Q: What is the target, and where does the binder sit? These are the sequences.

Target: MGIDGLHLDPGDDRHRNTKCRIRRLMTYRYTVRAFFEHEGVADEWVRWLQEGHCREVLDGGARSAEILEIEDVENGFEVRYDFPDKAGFERYERTHAPSLREEGLARFPTERGITYERACGCVIHVEG

Starting nanobody: EVQLVESGGGLVQAGGSLRLSCVASGIDPDDFIIAWYRQPPGNERDWVATITPRGAYYADSVKGRFTVSRDNAKNTLYLQMNSLEPEDTATYYCWDVLRKIWGQGTLVTVSS

Folding the sequences together gives this model.
Amino acid sequence: MGIDGLHLDPGDDRHRNTKCRIRRLMTYRYTVRAFFEHEGVADEWVRWLQEGHCREVLDGGARSAEILEIEDVENGFEVRYDFPDKAGFERYERTHAPSLREEGLARFPTERGITYERACGCVIHVEG
Amino acid sequence: EVQLVESGGGLVQAGGSLRLSCVASGIDPDDFIIAWYRQPPGNERDWVATITPRGAYYADSVKGRFTVSRDNAKNTLYLQMNSLEPEDTATYYCWDVLRKIWGQGTLVTVSS
Repeated sequence: MGIDGLHLDPGDDRHRNTKCRIRRLMTYRYTVRAFFEHEGVADEWVRWLQEGHCREVLDGGARSAEILEIEDVENGFEVRYDFPDKAGFERYERTHAPSLREEGLARFPTERGITYERACGCVIHVEG
Repeated sequence: EVQLVESGGGLVQAGGSLRLSCVASGIDPDDFIIAWYRQPPGNERDWVATITPRGAYYADSVKGRFTVSRDNAKNTLYLQMNSLEPEDTATYYCWDVLRKIWGQGTLVTVSS
């Protein structure tokens, strides 16, 4: 069991109709929310993301990484990673995520008073 | 079956060194994550360092002063603590991250 409540299956059957190549942005978004009982642990986690971990996820293929502090939630944060497509995220999950997950477990297991929520999915519309 | 027993704690003067041991039975030498935590008097447990087969990770407050290592032949993990400061005073625990098992702890007191 990882340090999150949501997992992607590596064997997901992702493309039953591959002959239709839609010309649209198919960004695949991976979101991690973290909620901390202790402000000091939250500060450490955010600093860890800022000082290296986000860059490592970018090195793994994400196009962007954003950290936000959740309004009106004590010690609540969200980090959002956008990948070019689902295949890119799946390559990241095979090649980079195992070692990054090990480091995350080593530094920030839930026993430090942390609750994680994770979600991922395709961005199916952008207005702007 | 899986047990973690810490030892090596004691009283040491500031600037001194101490090596803690964690005897860890039942560890898979190719797939483990073992951490050291410490609990200062009247405070909560703080992460110190973690060791895996691939390497070690350290809290900023101990980086450069503490080193974790493992002796596979003895199923023992070590925390070498150098340049000790009074703020390092705590009960030190080893923690098996994958199996969710804590050791009993060993007390380290650093006097000024």

A: The target is a DUF4286 domain-containing protein from Planctomycetota, or possibly one domain of it. Its site includes helical residues E44, R47, E102, E103, L105, A106 and R107, and loop residues H38, P109, E111 and R112. The nanobody meets it with all three CDR loops and part of the framework. Numbering runs sequentially along each chain. All structures and changes in binding here are computed, and none is measured.

Q: With the starting nanobody as the template, meaning the best design so far, what does T50S/V97M/K100E do?

A: Predicted affinity is about unchanged. In CDR2, S50 keeps threonine's hydrogen bond to the backbone of target A106. In CDR3, M97 rests against target L105, which valine only grazes, while E100 replaces a salt bridge to target E111 with a like-charge approach. Gains and losses may cancel, and the template stays.

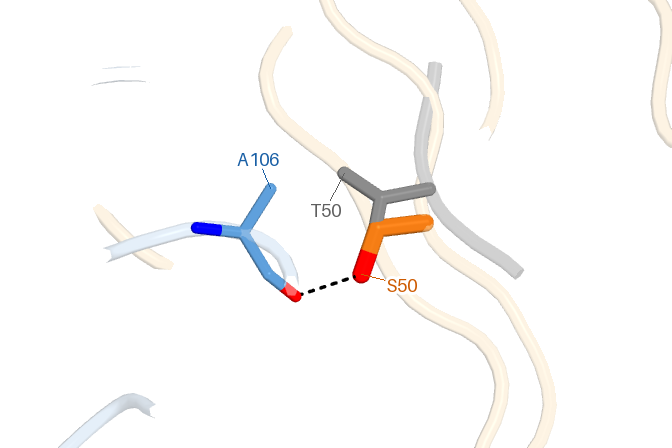
T50S beside target A106, with the old side chain gray, the new one orange and the target blue. Here and below, any dashes link polar atoms that lie close in one sampled model; only those that persist from model to model count as bonds in the text.

Q: What about I33A, in CDR1?

A: The mutant comes out level in the prediction. Alanine gives up isoleucine's contact with target L105, and binder W47 loses its hydrogen bond to the target A106 backbone. Isoleucine apparently contributes little here, though it is retained.

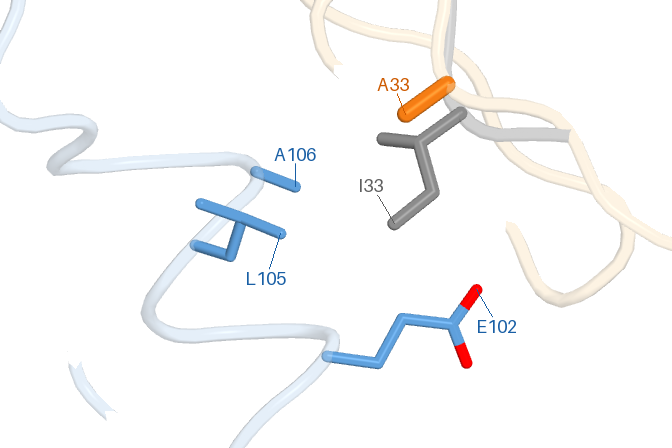
I33A with target E102, L105 and A106.

Q: And Y58F, in CDR2?

A: By the model, binding is about as likely as before. Tyrosine only brushes target R107, and without the hydroxyl the ring has no lasting contact. Binder I33 and W95 pick up target E102 and P109 respectively, while W47's hydrogen bond goes. The substitution is not kept.

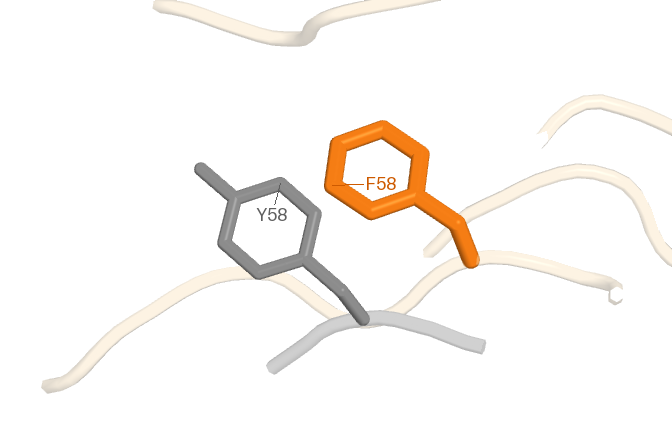
Y58F, with no target residue near enough to draw.

Q: How does Y58N fare?

A: Predicted affinity increases. Asparagine, like tyrosine, merely skims target R107, so the contacts do not explain the gain. A smaller polar side chain might suit the loop itself. Y58N enters the template.

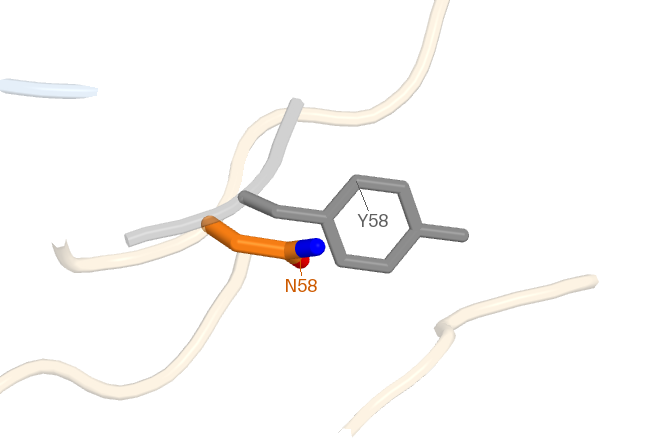
Y58N, with no target residue within drawing range.

Q: What happens with V97Y, in CDR3?

A: It comes out behind in the prediction. In this template V97 lies against target L105, whereas tyrosine meets target P109 instead. An aliphatic side chain probably suits the leucine better, consistent with methionine reaching it earlier. V97 stays.

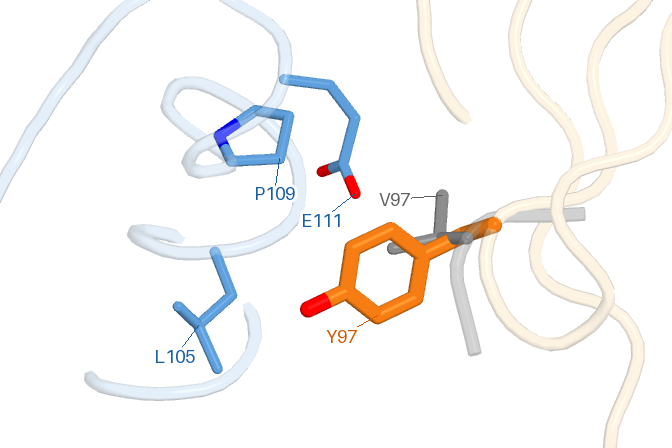
V97Y with target L105, P109 and E111.

Q: What does I33M do?

A: The mutant is more likely to bind, by the model. Isoleucine now has only a glancing contact with target L105, while methionine settles against both L105 and A106. Its longer, flexible side chain plausibly reaches this nonpolar patch more easily. Binder Y57 also gains a hydrogen bond to target E102, although contacts with target S99 and R107 are lost. I33M joins Y58N in the template.

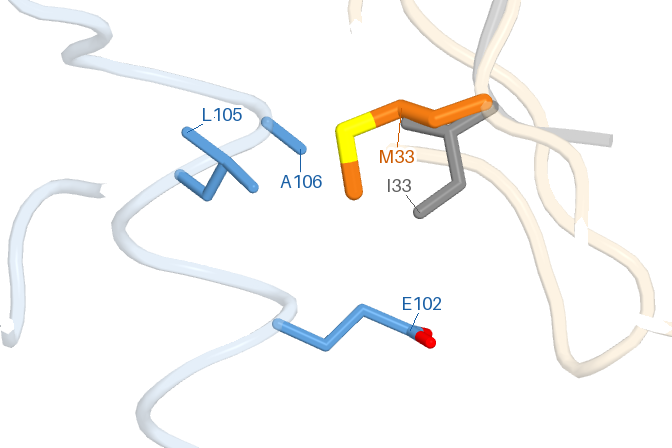
I33M with target E102, L105 and A106.

Q: How about T50M/Y57W/N58D, all in CDR2?

A: Predicted affinity decreases sharply. No reliable binding arrangement emerges, so the new contacts are unknown. The substitutions remove T50's hydroxyl, which bonds to the target A106 backbone, and Y57's hydrogen bond to target E102, and they add a negative charge. No single one can be blamed, and none is kept.

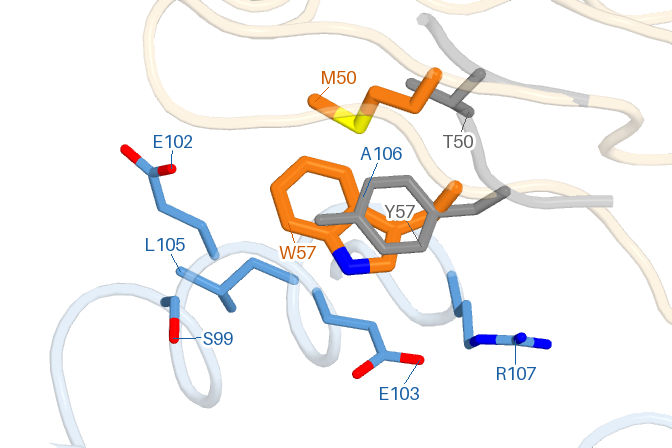
Y57W and T50M with target S99, E102, E103, L105, A106 and R107.

Q: And Y57K?

A: This mutant falls behind in the prediction. Tyrosine hydrogen-bonds to target E102 and covers E103 and A106. Lysine forms a salt bridge with E102 but leaves the other two, and the nanobody docks differently. A charge pair seems a poor substitute for the ring's broad surface, so Y57 stays.

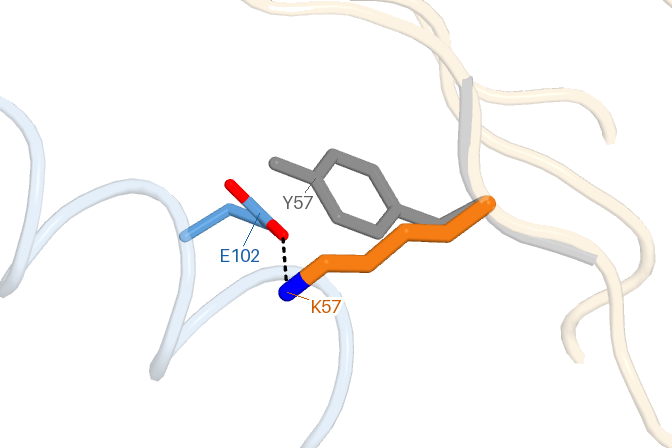
Y57K with target E102, the old binder laid onto the new pose.

Q: What comes of T50Y?

A: Binding is far less likely, by the model. Tyrosine touches target E103 and A106 but loses threonine's hydrogen bond to the A106 backbone. The nanobody shifts, pulling its M33 off target L105 and its W47 off A106, despite new A106 contacts from binder Y37 and V97. Position 50 probably has room only for something small, and it keeps threonine.

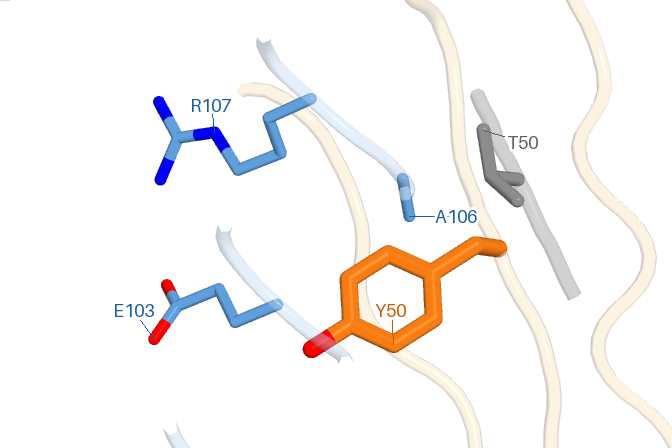
T50Y with target E103, A106 and R107.

Q: What about L98I, in CDR3?

A: Predicted affinity holds roughly steady. Leucine is at the fringe of target L105, and isoleucine makes no consistent contact, so there is apparently little to lose. The template is unchanged.

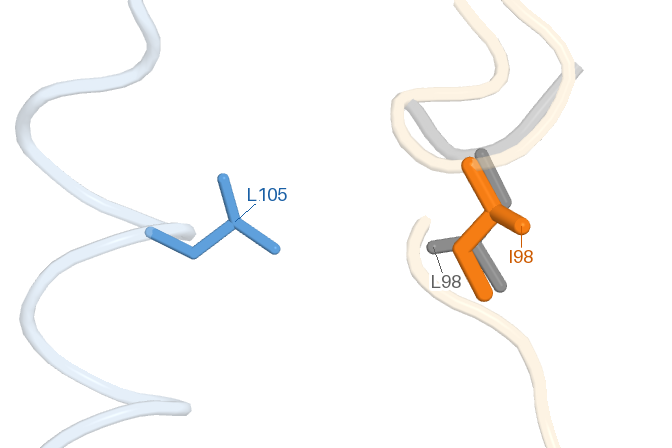
L98I with target L105.

Q: How does T52N/Y57R/K100L fare?

A: It ends up far behind in the prediction. The model cannot place this mutant with confidence. In the template, T52 and Y57 hydrogen-bond to target E102, and K100 forms a salt bridge with target E111. Disturbing the partners of both glutamates at once may be too much, but the effects cannot be separated. All three are dropped.

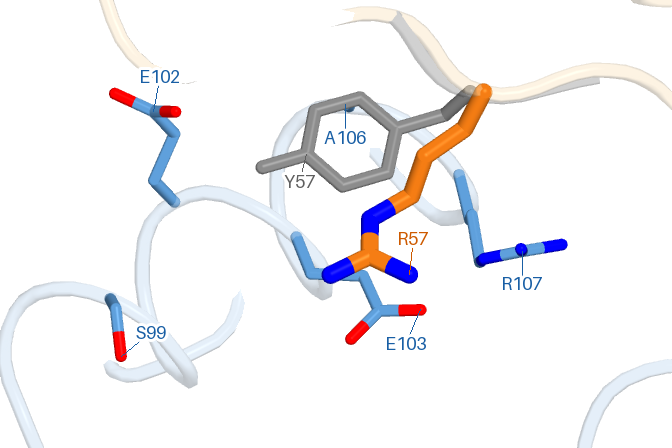
Y57R with target S99, E102, E103, A106 and R107, the mutant laid onto the template's pose.

Q: What is the result of M33W?

A: Predicted affinity decreases. Tryptophan keeps methionine's contacts with target L105 and A106 and adds E102. However, binder W47 loses its hold on A106, and T52 loses its hydrogen bond to E102. The rigid ring may crowd the interface at its neighbors' expense. M33 remains.

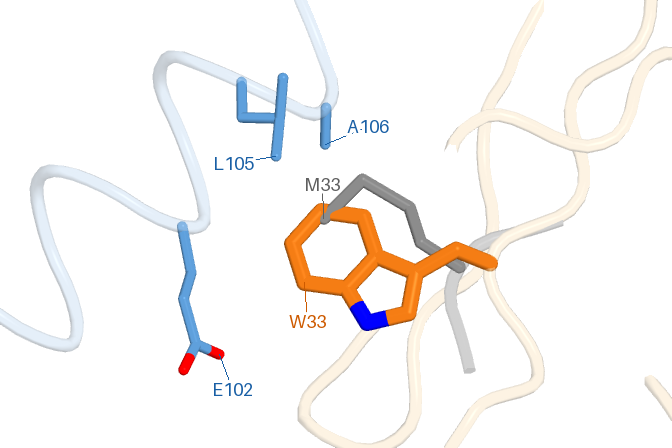
M33W with target E102, L105 and A106.

Q: And Y57V?

A: By the model, it is much less likely to bind. Valine touches target A106 and R107 but gives up tyrosine's contact with E103 and hydrogen bond to E102. Binder W47 also comes away from A106. A short, branched side chain seems unable to span this stretch of helix, and the substitution is set aside.

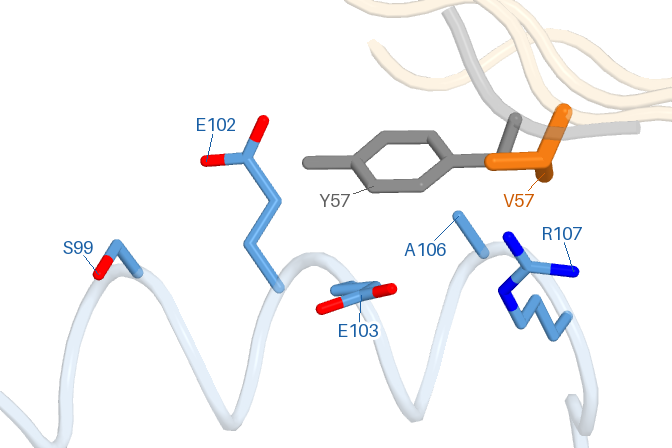
Y57V with target S99, E102, E103, A106 and R107.

Q: What does M33N do?

A: Predicted affinity drops steeply. Methionine's contacts with target L105 and A106 vanish, leaving asparagine just grazing E102. Since alanine matches isoleucine here, lost contact may be only part of the cost: a polar amide probably sits badly beside the nonpolar patch. The template keeps methionine.

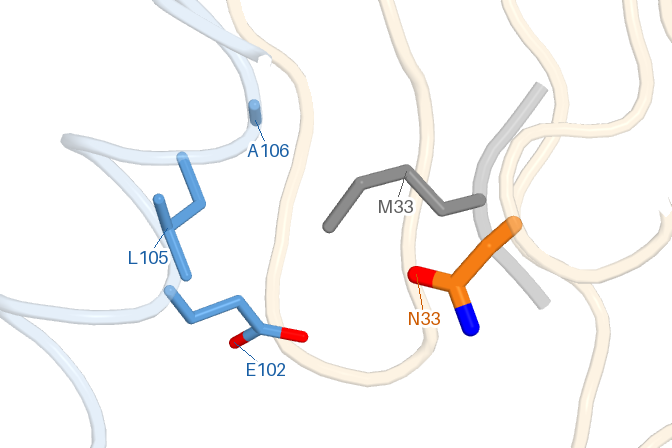
M33N with target E102, L105 and A106.

Q: How about F32Y/Y57W/R99T?

A: The mutant comes out ahead in the prediction. Tryptophan lacks tyrosine's hydrogen bond to target E102 but spreads across E102, E103, A106 and R107, while binder W47 loses some contact with A106. Positions 32 in CDR1 and 99 in CDR3 have no stable target contact before or after. The wider ring is a plausible cause, but no mutant isolates it, and its earlier combination with T50M/N58D falls far behind. All three substitutions enter the template.

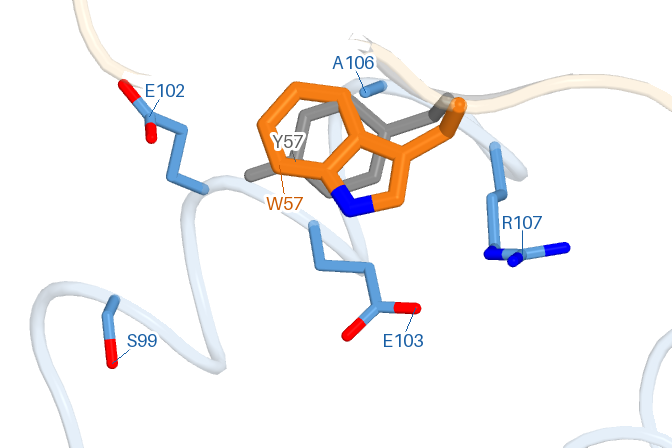
Y57W with target S99, E102, E103, A106 and R107.

Q: What happens with M33L/W57H/N58Y?

A: It is less likely to bind, by the model. L33 and H57 keep most of their predecessors' contacts, but both lose target E102, as does the nonpolar contact from binder R54. Y58 gains a backbone hydrogen bond with target R107, and binder E44 bonds to target H38. Thinner coverage of E102 may outweigh these gains, though undoing Y58N could also matter. The template stands.

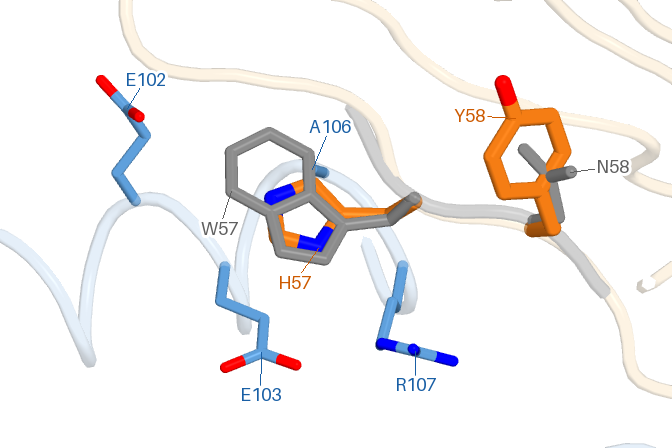
W57H and N58Y with target E102, E103, A106 and R107.

Q: And M33L/T50I/W57Y?

A: The prediction puts it far behind. There is no dependable pose from which to read contacts. Tyrosine at 57 serves in earlier templates, and leucine at 33 allows a pose in the previous mutant. Suspicion therefore falls on T50I, which removes the hydroxyl facing target A106, but it is not tested alone. None is carried forward.

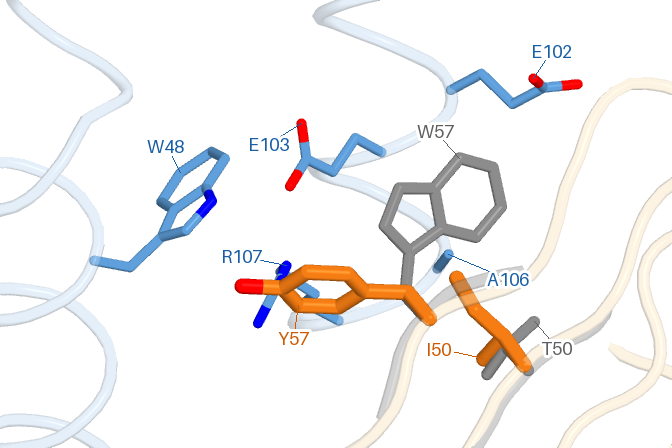
W57Y and T50I with target W48, E102, E103, A106 and R107, the mutant laid onto the template's pose.

Q: What does W57R do?

A: Predicted affinity decreases greatly. Tryptophan's coverage of target E102, E103, A106 and R107 gives way to no trustworthy placement at all. Arginine could in principle pair with the glutamates, but it would also approach the positive R107. As with lysine, charge appears unable to replace an aromatic face. W57 stays.

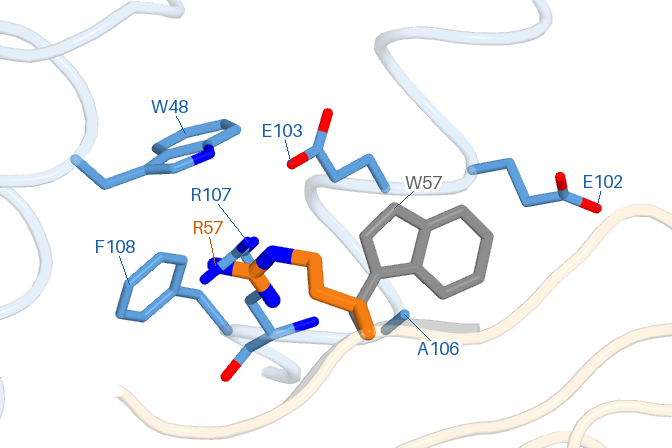
W57R with target W48, E102, E103, A106, R107 and F108, the mutant laid onto the template's pose.

Q: Which design is best overall?

A: It is the starting nanobody with F32Y/I33M/Y57W/Y58N/R99T. It comes out far ahead of the start in the prediction, and its interface is modelled with confidence.

Final nanobody: EVQLVESGGGLVQAGGSLRLSCVASGIDPDDYMIAWYRQPPGNERDWVATITPRGAWNADSVKGRFTVSRDNAKNTLYLQMNSLEPEDTATYYCWDVLTKIWGQGTLVTVSS

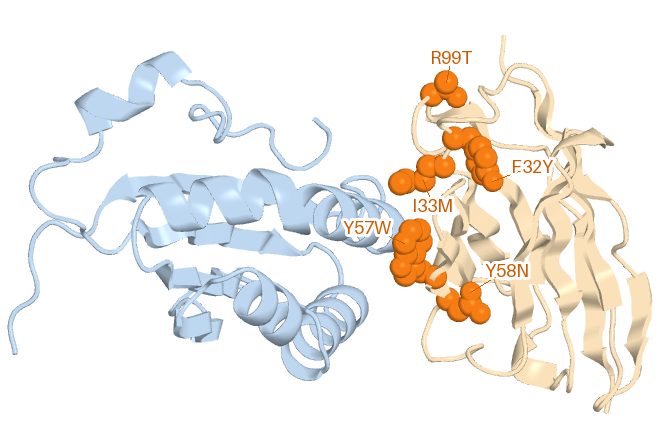
The final complex, with the target pale blue, the binder pale orange and the side chains that differ from the start as orange spheres.

Q: What does this target want from a binder?

A: The predictions favor close coverage of the target helix from E102 to R107. Binder position 33 does best with flexible, nonpolar methionine against L105 and A106. Position 57 suits a large aromatic ring, with tryptophan in the best design. Position 50 appears to need a small hydroxyl side chain for the A106 backbone, and aliphatic V97 adds contact with L105. Asparagine is favored at 58, for reasons the contacts leave open.

Around this core, binder T52 and R54 engage target E102, K100 pairs with E111, and W95 lies against P109 and E111. In the framework, W47 bonds to the target A106 backbone and touches R107, W47 and Y37 meet R112, and D60 pairs with target R47. These contacts are modelled, but none of these residues is substituted on its own.

The predictions disfavor bulk at 50, tryptophan or asparagine at 33, tyrosine at 97, and a short or positively charged side chain at 57, even with the target's glutamates close by.